# A nanobody at the helical face of a bacterial regulator

A glutamate stands out from a helix of our target, with hydrophobic side chains beside it, arginines to one side and an acidic loop to the other. The protein is a bacterial metal-dependent transcriptional regulator, possibly just one domain of it, and the binder is a nanobody. Every structure and outcome here was computed, and no affinity was measured.

The target: MTPKREDYLKLIFELGGDEVKVNNKQIVSGLDVSAASVSEMISKLVKEDLVEHSPYQGVQLTEKGLKKASTLIRKHRIWEVFLVEHLNYTWND

The starting nanobody, numbered sequentially rather than by an antibody scheme: EVQLVESGGGVVQPGGSLRLSCVASRIIVRYDNMAWYRQTPGNQRDWLATILPNGRILYADSVKGRFTVSRDNAKNTVYLQMNSLRPEDTALYYCRDKVYLYWGQGTLVTVSS

Here is the predicted structure of the unmutated complex.
């Protein structure tokens, strides 16, 4: 399945993109996609004001991008905690 | 509510080592994206590493090979082992919870002779 905008935002956040610029090579490696695909998606994220791009330095989350990324991470972790606690309770009996 | 308490900072000579701790309360580090950052006066804050719930660790290139993150789920604690310290590693070191976005108060590391 091709990584979506949300997958890029989450990875950029996990790589410290709230405080530092994340270079495209880190994204290529993290999502296992081509450099062309990364460049295309970064352009879309810039247009949506979710990241700021600095030539030769990479991308960093905007305030809007940070809010979106942190919300996505929070929703995912809440769901994982629920499943683990429910499954452990059910299977351990 | 959530509290993150860093400790283990101090003064060390170049080439030395320190181990920082971050004890968390009211969150479970096992299910969080925990991260270490640092900041020097007058500079922006740097990201150092993130440990994910599945145990994978992402490192900044500037510290890869010298710094190691680990986690003790029973103690609800994340560690930063810092080796081969240099004067430029002098900073206030913070842990951060990246799910609820809390910061610790920081622990000071000074690398000087």
């Amino acid at each position: 399945m091709t990584p979506k905008r949300e997958d890029y935002l989450k990875l950029i956040f996990e790589l410290g993109g709230d405080e530092v610029k994340v270079n495209n090579k880190q994204i290529v490696s993290g999502l296992d996609v081509s450099a062309a695909s990364v460049s295309e998606m970064i352009s879309k994220l810039v247009k949506e004001d979710l990241v700021e791009h600095s030539p030769y330095q990479g991308v960093q989350l905007t305030e809007k991008g940070l809010k979106k990324a942190s919300t996505l991470i929070r929703k995912h972790r809440i769901w994982e905690v629920f499943l683990v606690e429910h499954l452990n309770y059910t299977w351990n009996d | 509510e959530v509290q993150l308490v860093e400790s283990g900072g101090g003064v060390v000579q170049p080439g030395g080592s320190l181990r920082l701790s971050c004890v968390a309360s009211r969150i479970i580090v096992r299910y969080d994206n925990m991260a270490w950052y640092r900041q020097t006066p007058g500079n922006q804050r740097d990201w150092l590493a993130t440990i994910l719930p599945n145990g994978r660790i992402l490192y900044a290139d500037s510290v890869k090979g010298r710094f190691t993150v680990s986690r003790d789920n029973a103690k609800n604690t994340v560690y930063l082992q810092m080796n081969s310290l240099r004067p430029e590693d002098t900073a206030l070191y913070y842990c951060r919870d990246k799910v609820y976005l809390y910061w610790g108060q920081g622990t000071l590391v000074t690398v000087s002779s």

That glutamate is Glu14. At the start, the nanobody's CDR2 loop lay against it, CDR1 reached the helix carrying Arg77, and CDR3 ran past Phe13 and Arg74. Framework residues met the loop holding Asp18 and Glu19. Each variant was built on the running best and compared with it.

## CDR1 and CDR2 around Glu14

We began with Asn33Gly in CDR1 and Arg56Lys in CDR2, after which the modelled interface was plausibly more stable. Asn33 had hydrogen-bonded to the target's Glu14 and Arg77, whereas glycine made no steady contact, and neither did either residue at 56. Elsewhere, the binder's Tyr37 gained the target's Gly16, Arg96 gained Glu19, and Leu101 gained Leu66. Removing a side chain may have let the surfaces settle, but neither mutation can be credited alone. Both entered the running best.

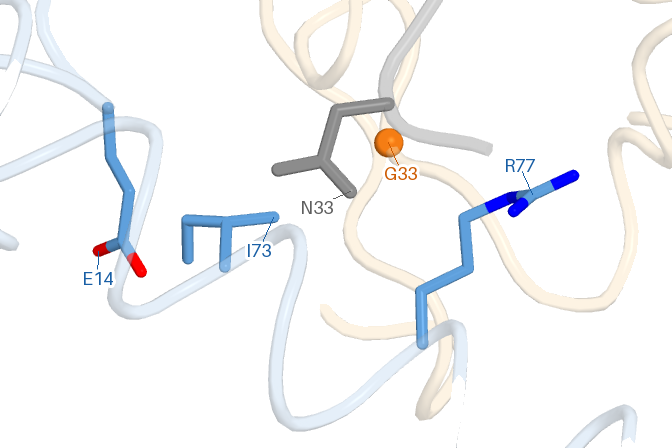
Asn33Gly beside Glu14, Ile73 and Arg77, with the old side chain gray, the new one orange and target residues blue. Dashes in these pictures mark polar contacts in a single prediction; the description keeps to bonds found in a majority of the models.

Ile27Val in CDR1 with Leu58Asn in CDR2 appeared to compromise predicted binding, and was dropped. Ile27 had no steady contact, while Leu58 had rested against the target's Glu14. The variant could not be placed confidently, so a polar amide spoiling that packing is only a possible cause.

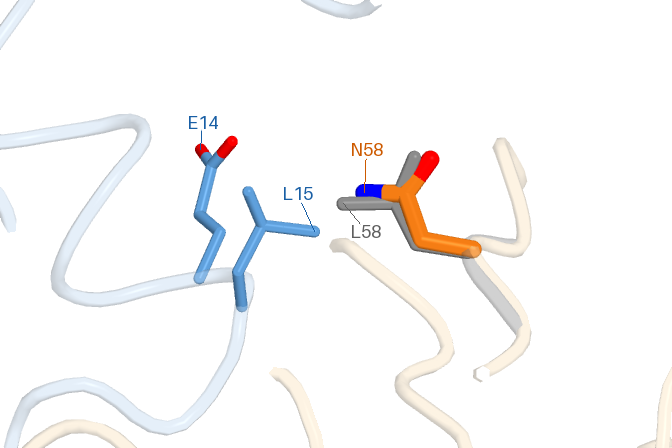
Leu58Asn near Glu14 and Leu15, with the variant laid onto the earlier pose.

For Leu52Gln with Leu58Val, both in CDR2, the computed change in binding was a large decrease. Both leucines had leaned on the target's Glu14, and no reliable pose emerged without them. A glutamate has a nonpolar stem, which a polar replacement and a shorter one may have covered poorly. We kept the leucines.

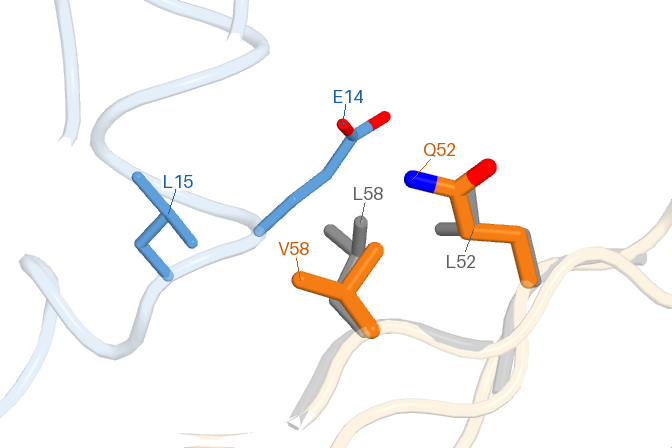
Leu52Gln and Leu58Val near Glu14 and Leu15, with the variant laid onto the earlier pose.

The predicted effect of Tyr31Phe in CDR1 with Leu52Ile was about neutral. Isoleucine still packed against the target's Glu14, but phenylalanine lost the tyrosine's contacts with Val81 and Val84. The pose shifted, and the binder's Tyr37 traded a hydrogen bond to Asp18 for one to Glu19. Gains and losses perhaps cancelled, and the running best stayed.

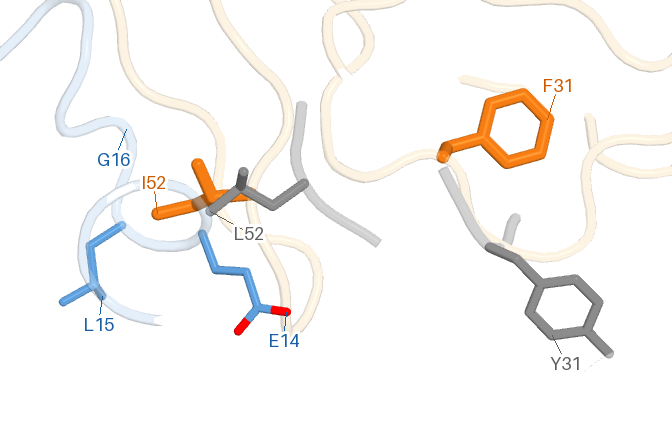
Leu52Ile and Tyr31Phe with Glu14, Leu15 and Gly16, the old binder laid onto the new pose.

## CDR3 between Phe13 and the arginines

Once Val99Asp was introduced, the predicted interaction weakened sharply. Valine had lain against the target's Arg74 and Arg77, so an acid might have looked attractive, yet it gave no dependable pose and was discarded. Arginines also have long hydrocarbon stems, and I would infer that this position suits nonpolar packing along them.

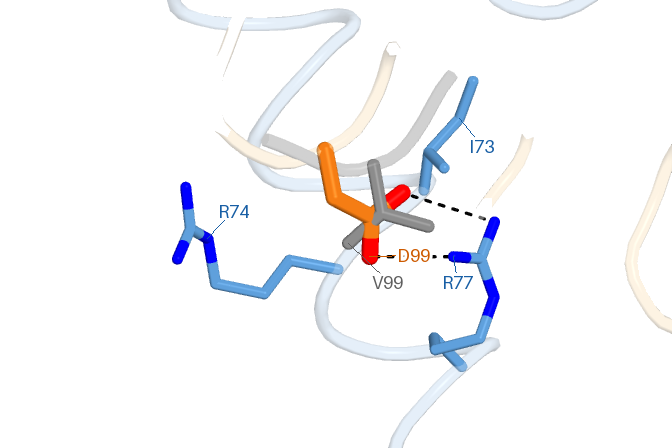
Val99Asp beside the target's Ile73, Arg74 and Arg77.

According to the model, Lys98Met probably enhanced recognition of the target. Lysine had packed on Phe13, hydrogen-bonded to its backbone and formed a salt bridge with Asp18. Methionine simply packed against Glu14. The binder's Tyr37 lost its contacts, while Trp47 gained Gln26, Leu52 gained Leu11, and Lys56 bonded to the backbone of Ser29. An uncharged chain is cheaper to take out of water, which may have helped this rearrangement. Met98 was carried forward.

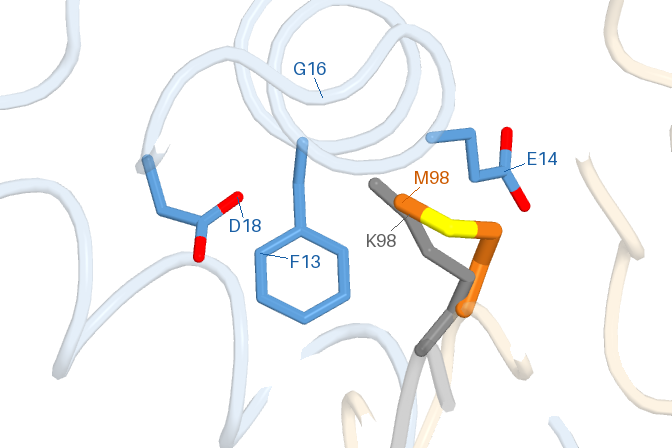
Lys98Met among the target's Phe13, Glu14, Gly16 and Asp18.

## The edges of the site, from Arg77 to Ser29

After Asp32Glu in the binder's CDR1, the computed interface was plausibly as stable as before. Both acids packed against the target's Arg77 and formed a salt bridge with it. The extra length seemed to offer little, and the mutation was not kept.

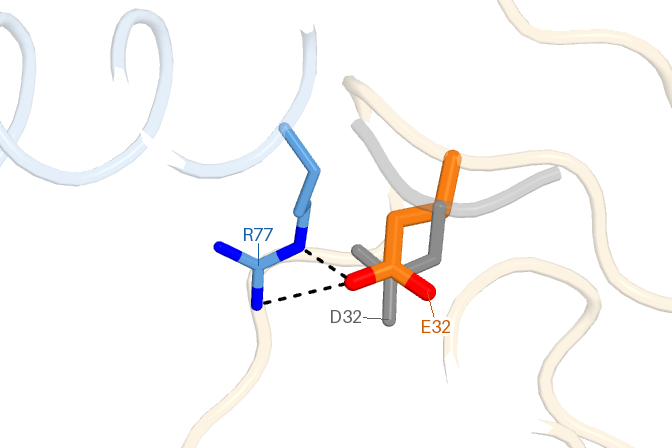
The binder's Asp32Glu next to the target's Arg77.

Next door, Tyr31Leu appeared to compromise modelled binding severely, and was rejected. Tyrosine had covered the target's Val81 and Val84, but leucine found no steady partner. The pose shifted, the binder's Met98 left Glu14, and its Arg30 approached both Glu80 and the like-charged Arg77. Phenylalanine had also lost the valine contacts, in a neutral pair of mutations, so that loss alone seems insufficient. An aromatic ring may help shape the loop.

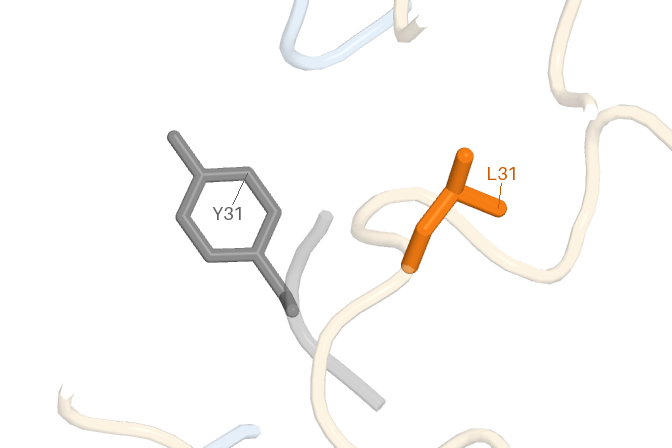
Tyr31Leu, with the old binder laid onto the new pose and no target residue close enough to be drawn.

For Leu101Trp in CDR3, the calculation returned a steep decrease in binding. Leucine had sat against the target's Phe13, and with tryptophan there was no trustworthy pose. The larger ring may not have fitted, so leucine stayed.

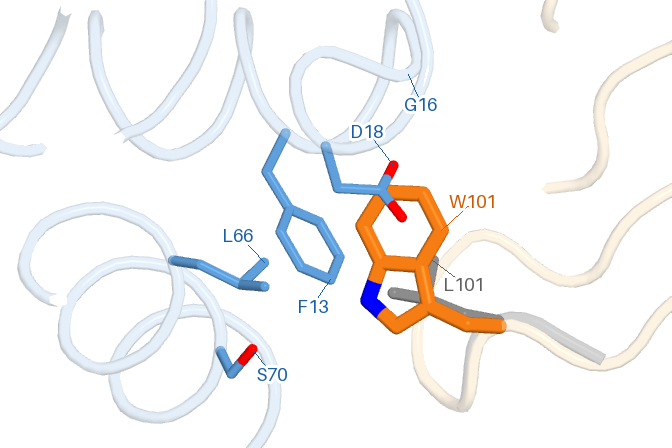
Leu101Trp near Phe13, Gly16, Asp18, Leu66 and Ser70, with the variant laid onto the earlier pose.

The effect of Asp32Asn on predicted binding was favorable. The binder's salt bridge to the target's Arg77 became a hydrogen bond, and the backbones of its Tyr31 and Val99 gained bonds to Arg77 and Arg74, respectively. A neutral amide may have held the arginine at a lower cost in lost hydration than either acid. Asn32 joined the running best.

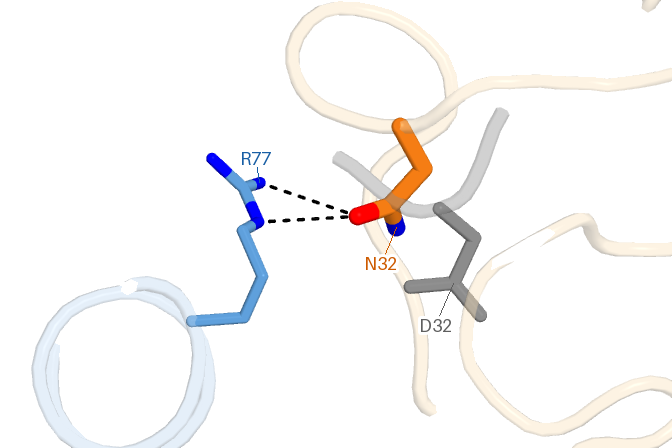
The binder's Asp32Asn next to the target's Arg77.

With Lys56Ser introduced in CDR2, the modelled interaction weakened greatly. Lysine had hydrogen-bonded to the backbone of the target's Ser29, while serine made no lasting contact. The pose moved, separating the binder's Trp47 from Gln26 and Leu52 from Leu11. The long side chain had probably become a tether for this edge, and we retained it.

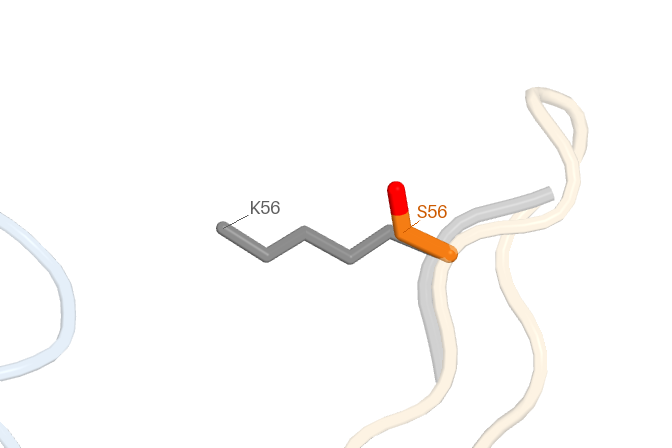
Lys56Ser, with the old binder laid onto the new pose and no target residue near enough to be drawn.

## The helix at Phe13 and Glu14, and the acidic loop

In the model, Pro53Ser in CDR2 probably improved recognition of the target. Proline had only grazed Glu14, but serine hydrogen-bonded to it through both side chain and backbone. Proline lacks a backbone NH, so the exchange supplied that donor along with a hydroxyl, both well suited to a carboxylate. The binder's Thr50 lost its packing on Leu15, but Ser53 was carried forward.

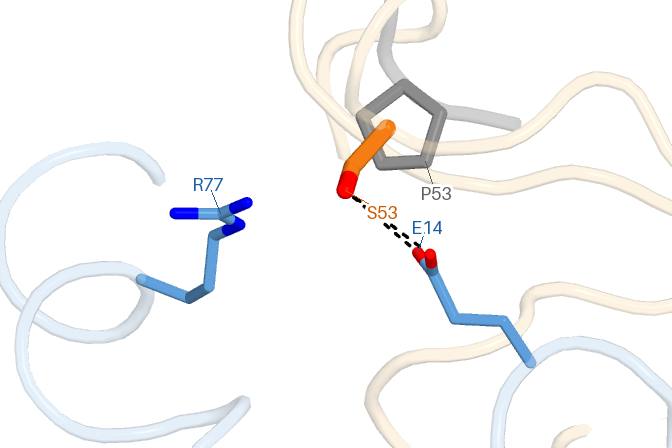
Pro53Ser beside the target's Glu14 and Arg77.

After Leu101Lys, the predicted interface was plausibly less stable. Leucine had packed on the target's Phe13 and Asp18. Lysine still touched Phe13, bonded to its backbone and formed a salt bridge with Asp18. However, the binder's Trp47 lost Leu15 and Gln26, and Lys56 lost Ser29. The new bonds may have come at the expense of that far edge, and the mutation was dropped.

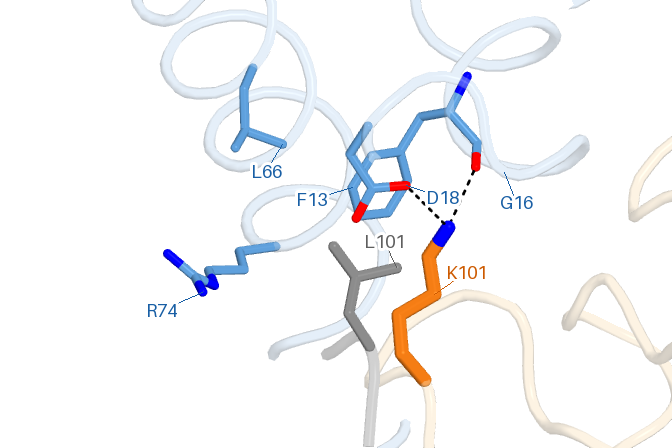
Leu101Lys among the target's Phe13, Gly16, Asp18, Leu66 and Arg74.

Leu101Ile appeared to cut predicted binding drastically, and was also set aside. Isoleucine kept the contact with the target's Phe13 but lost Asp18, a small change that hardly explains so large a fall. Together with tryptophan and lysine, it suggested that leucine's particular shape mattered.

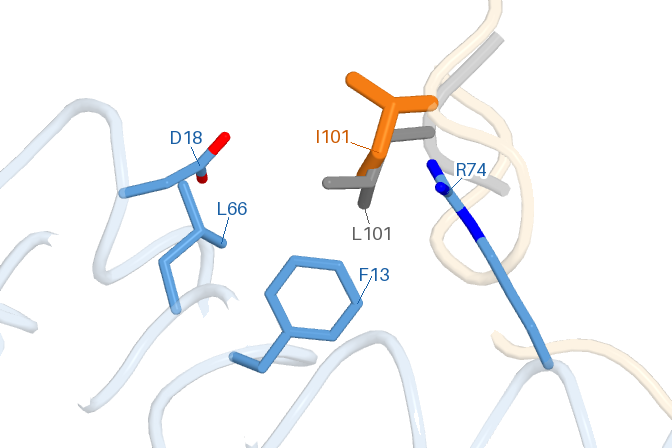
Leu101Ile among the target's Phe13, Asp18, Leu66 and Arg74.

For Asn32Asp with Met98Lys, which restored two of the binder's original charges, the computed result was a large decrease in binding. Aspartate replaced asparagine's hydrogen bond and packing with a salt bridge to the target's Arg77. Lysine packed on Glu14, as methionine had, and added a salt bridge to it. We cannot divide the blame, but the result agreed with the earlier single mutations, and both neutral residues stayed.

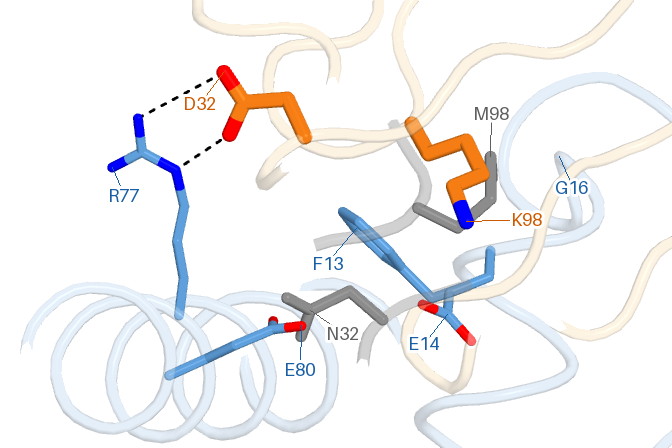
Met98Lys and Asn32Asp with the target's Phe13, Glu14, Gly16, Arg77 and Glu80.

The modelled effect of Leu52Val in CDR2 with Tyr100Ile in CDR3 was strongly detrimental. Leu52 had touched the target's Leu11 and Glu14, and Tyr100 had lain against Arg74. No convincing pose remained. Either smaller side chain could have left a gap, and neither was kept.

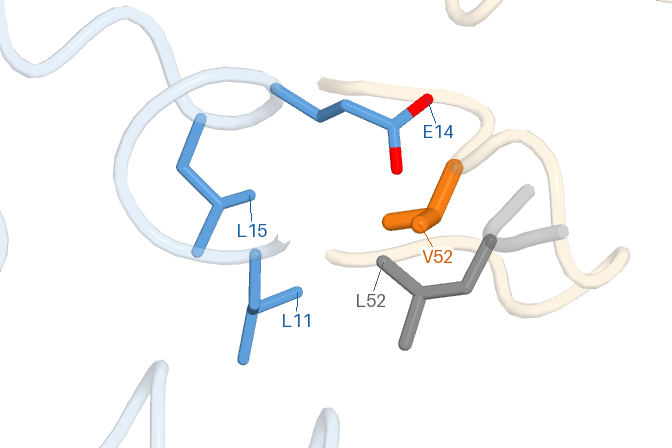
Leu52Val near the target's Leu11, Glu14 and Leu15.

Once Arg96Gln was introduced in CDR3, the predicted interaction became far weaker. Arginine had formed a salt bridge with the target's Asp18, and the glutamine variant had no well-defined pose. Here a charge did seem necessary, and Arg96 remained.

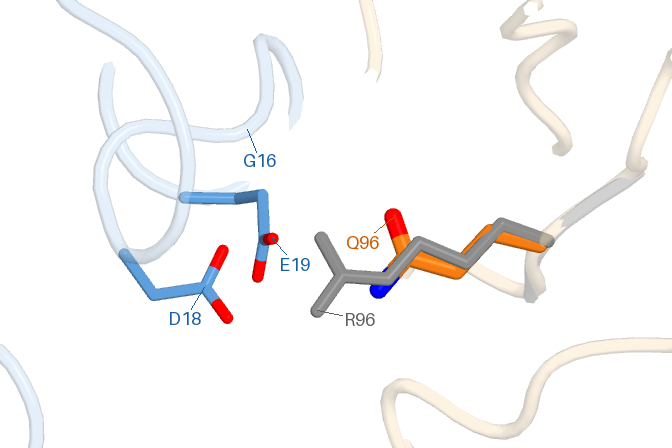
Arg96Gln near Gly16, Asp18 and Glu19, with the variant laid onto the earlier pose.

## The whole interface

The overall best design carried Asp32Asn, Asn33Gly, Pro53Ser, Arg56Lys and Lys98Met. It was predicted to bind far better than the starting nanobody, with a confidently modelled interface.

Its sequence: EVQLVESGGGVVQPGGSLRLSCVASRIIVRYNGMAWYRQTPGNQRDWLATILSNGKILYADSVKGRFTVSRDNAKNTVYLQMNSLRPEDTALYYCRDMVYLYWGQGTLVTVSS

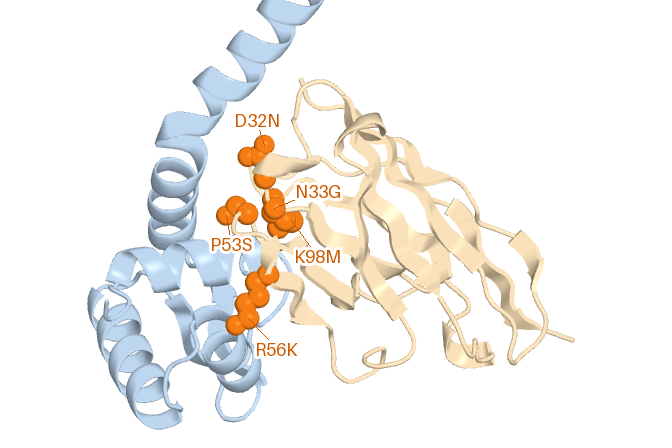
The final complex, with the target pale blue, the binder pale orange and side chains that differ from the start as orange spheres.

So what does this target want? The predictions favor surrounding its Glu14 with uncharged binder residues: Ser53 and Thr50 for hydrogen bonds, and Leu52 and Met98 for packing, with a small Gly33 nearby. The neighboring Leu15 is covered by the binder's Trp47 and Leu58. Along the target's Ile73, Arg74 and Arg77, they favor nonpolar Val99, aromatic Tyr100 and a neutral amide at 32, with an aromatic residue at 31. Against Phe13, they favor leucine at 101 over every replacement tried.

Charged side chains were favored at two anchors, the binder's Arg96 facing Asp18 and its Lys56 reaching the backbone of Ser29 and the target's own Asp32. The predictions argue against removing those anchors, and against shrinking the CDR2 leucines or making them polar, though those mutations were only tried in pairs. Above all, they argue against adding a charge merely because an opposite one is near: at binder positions 32, 98, 99 and 101, the uncharged residue fared better.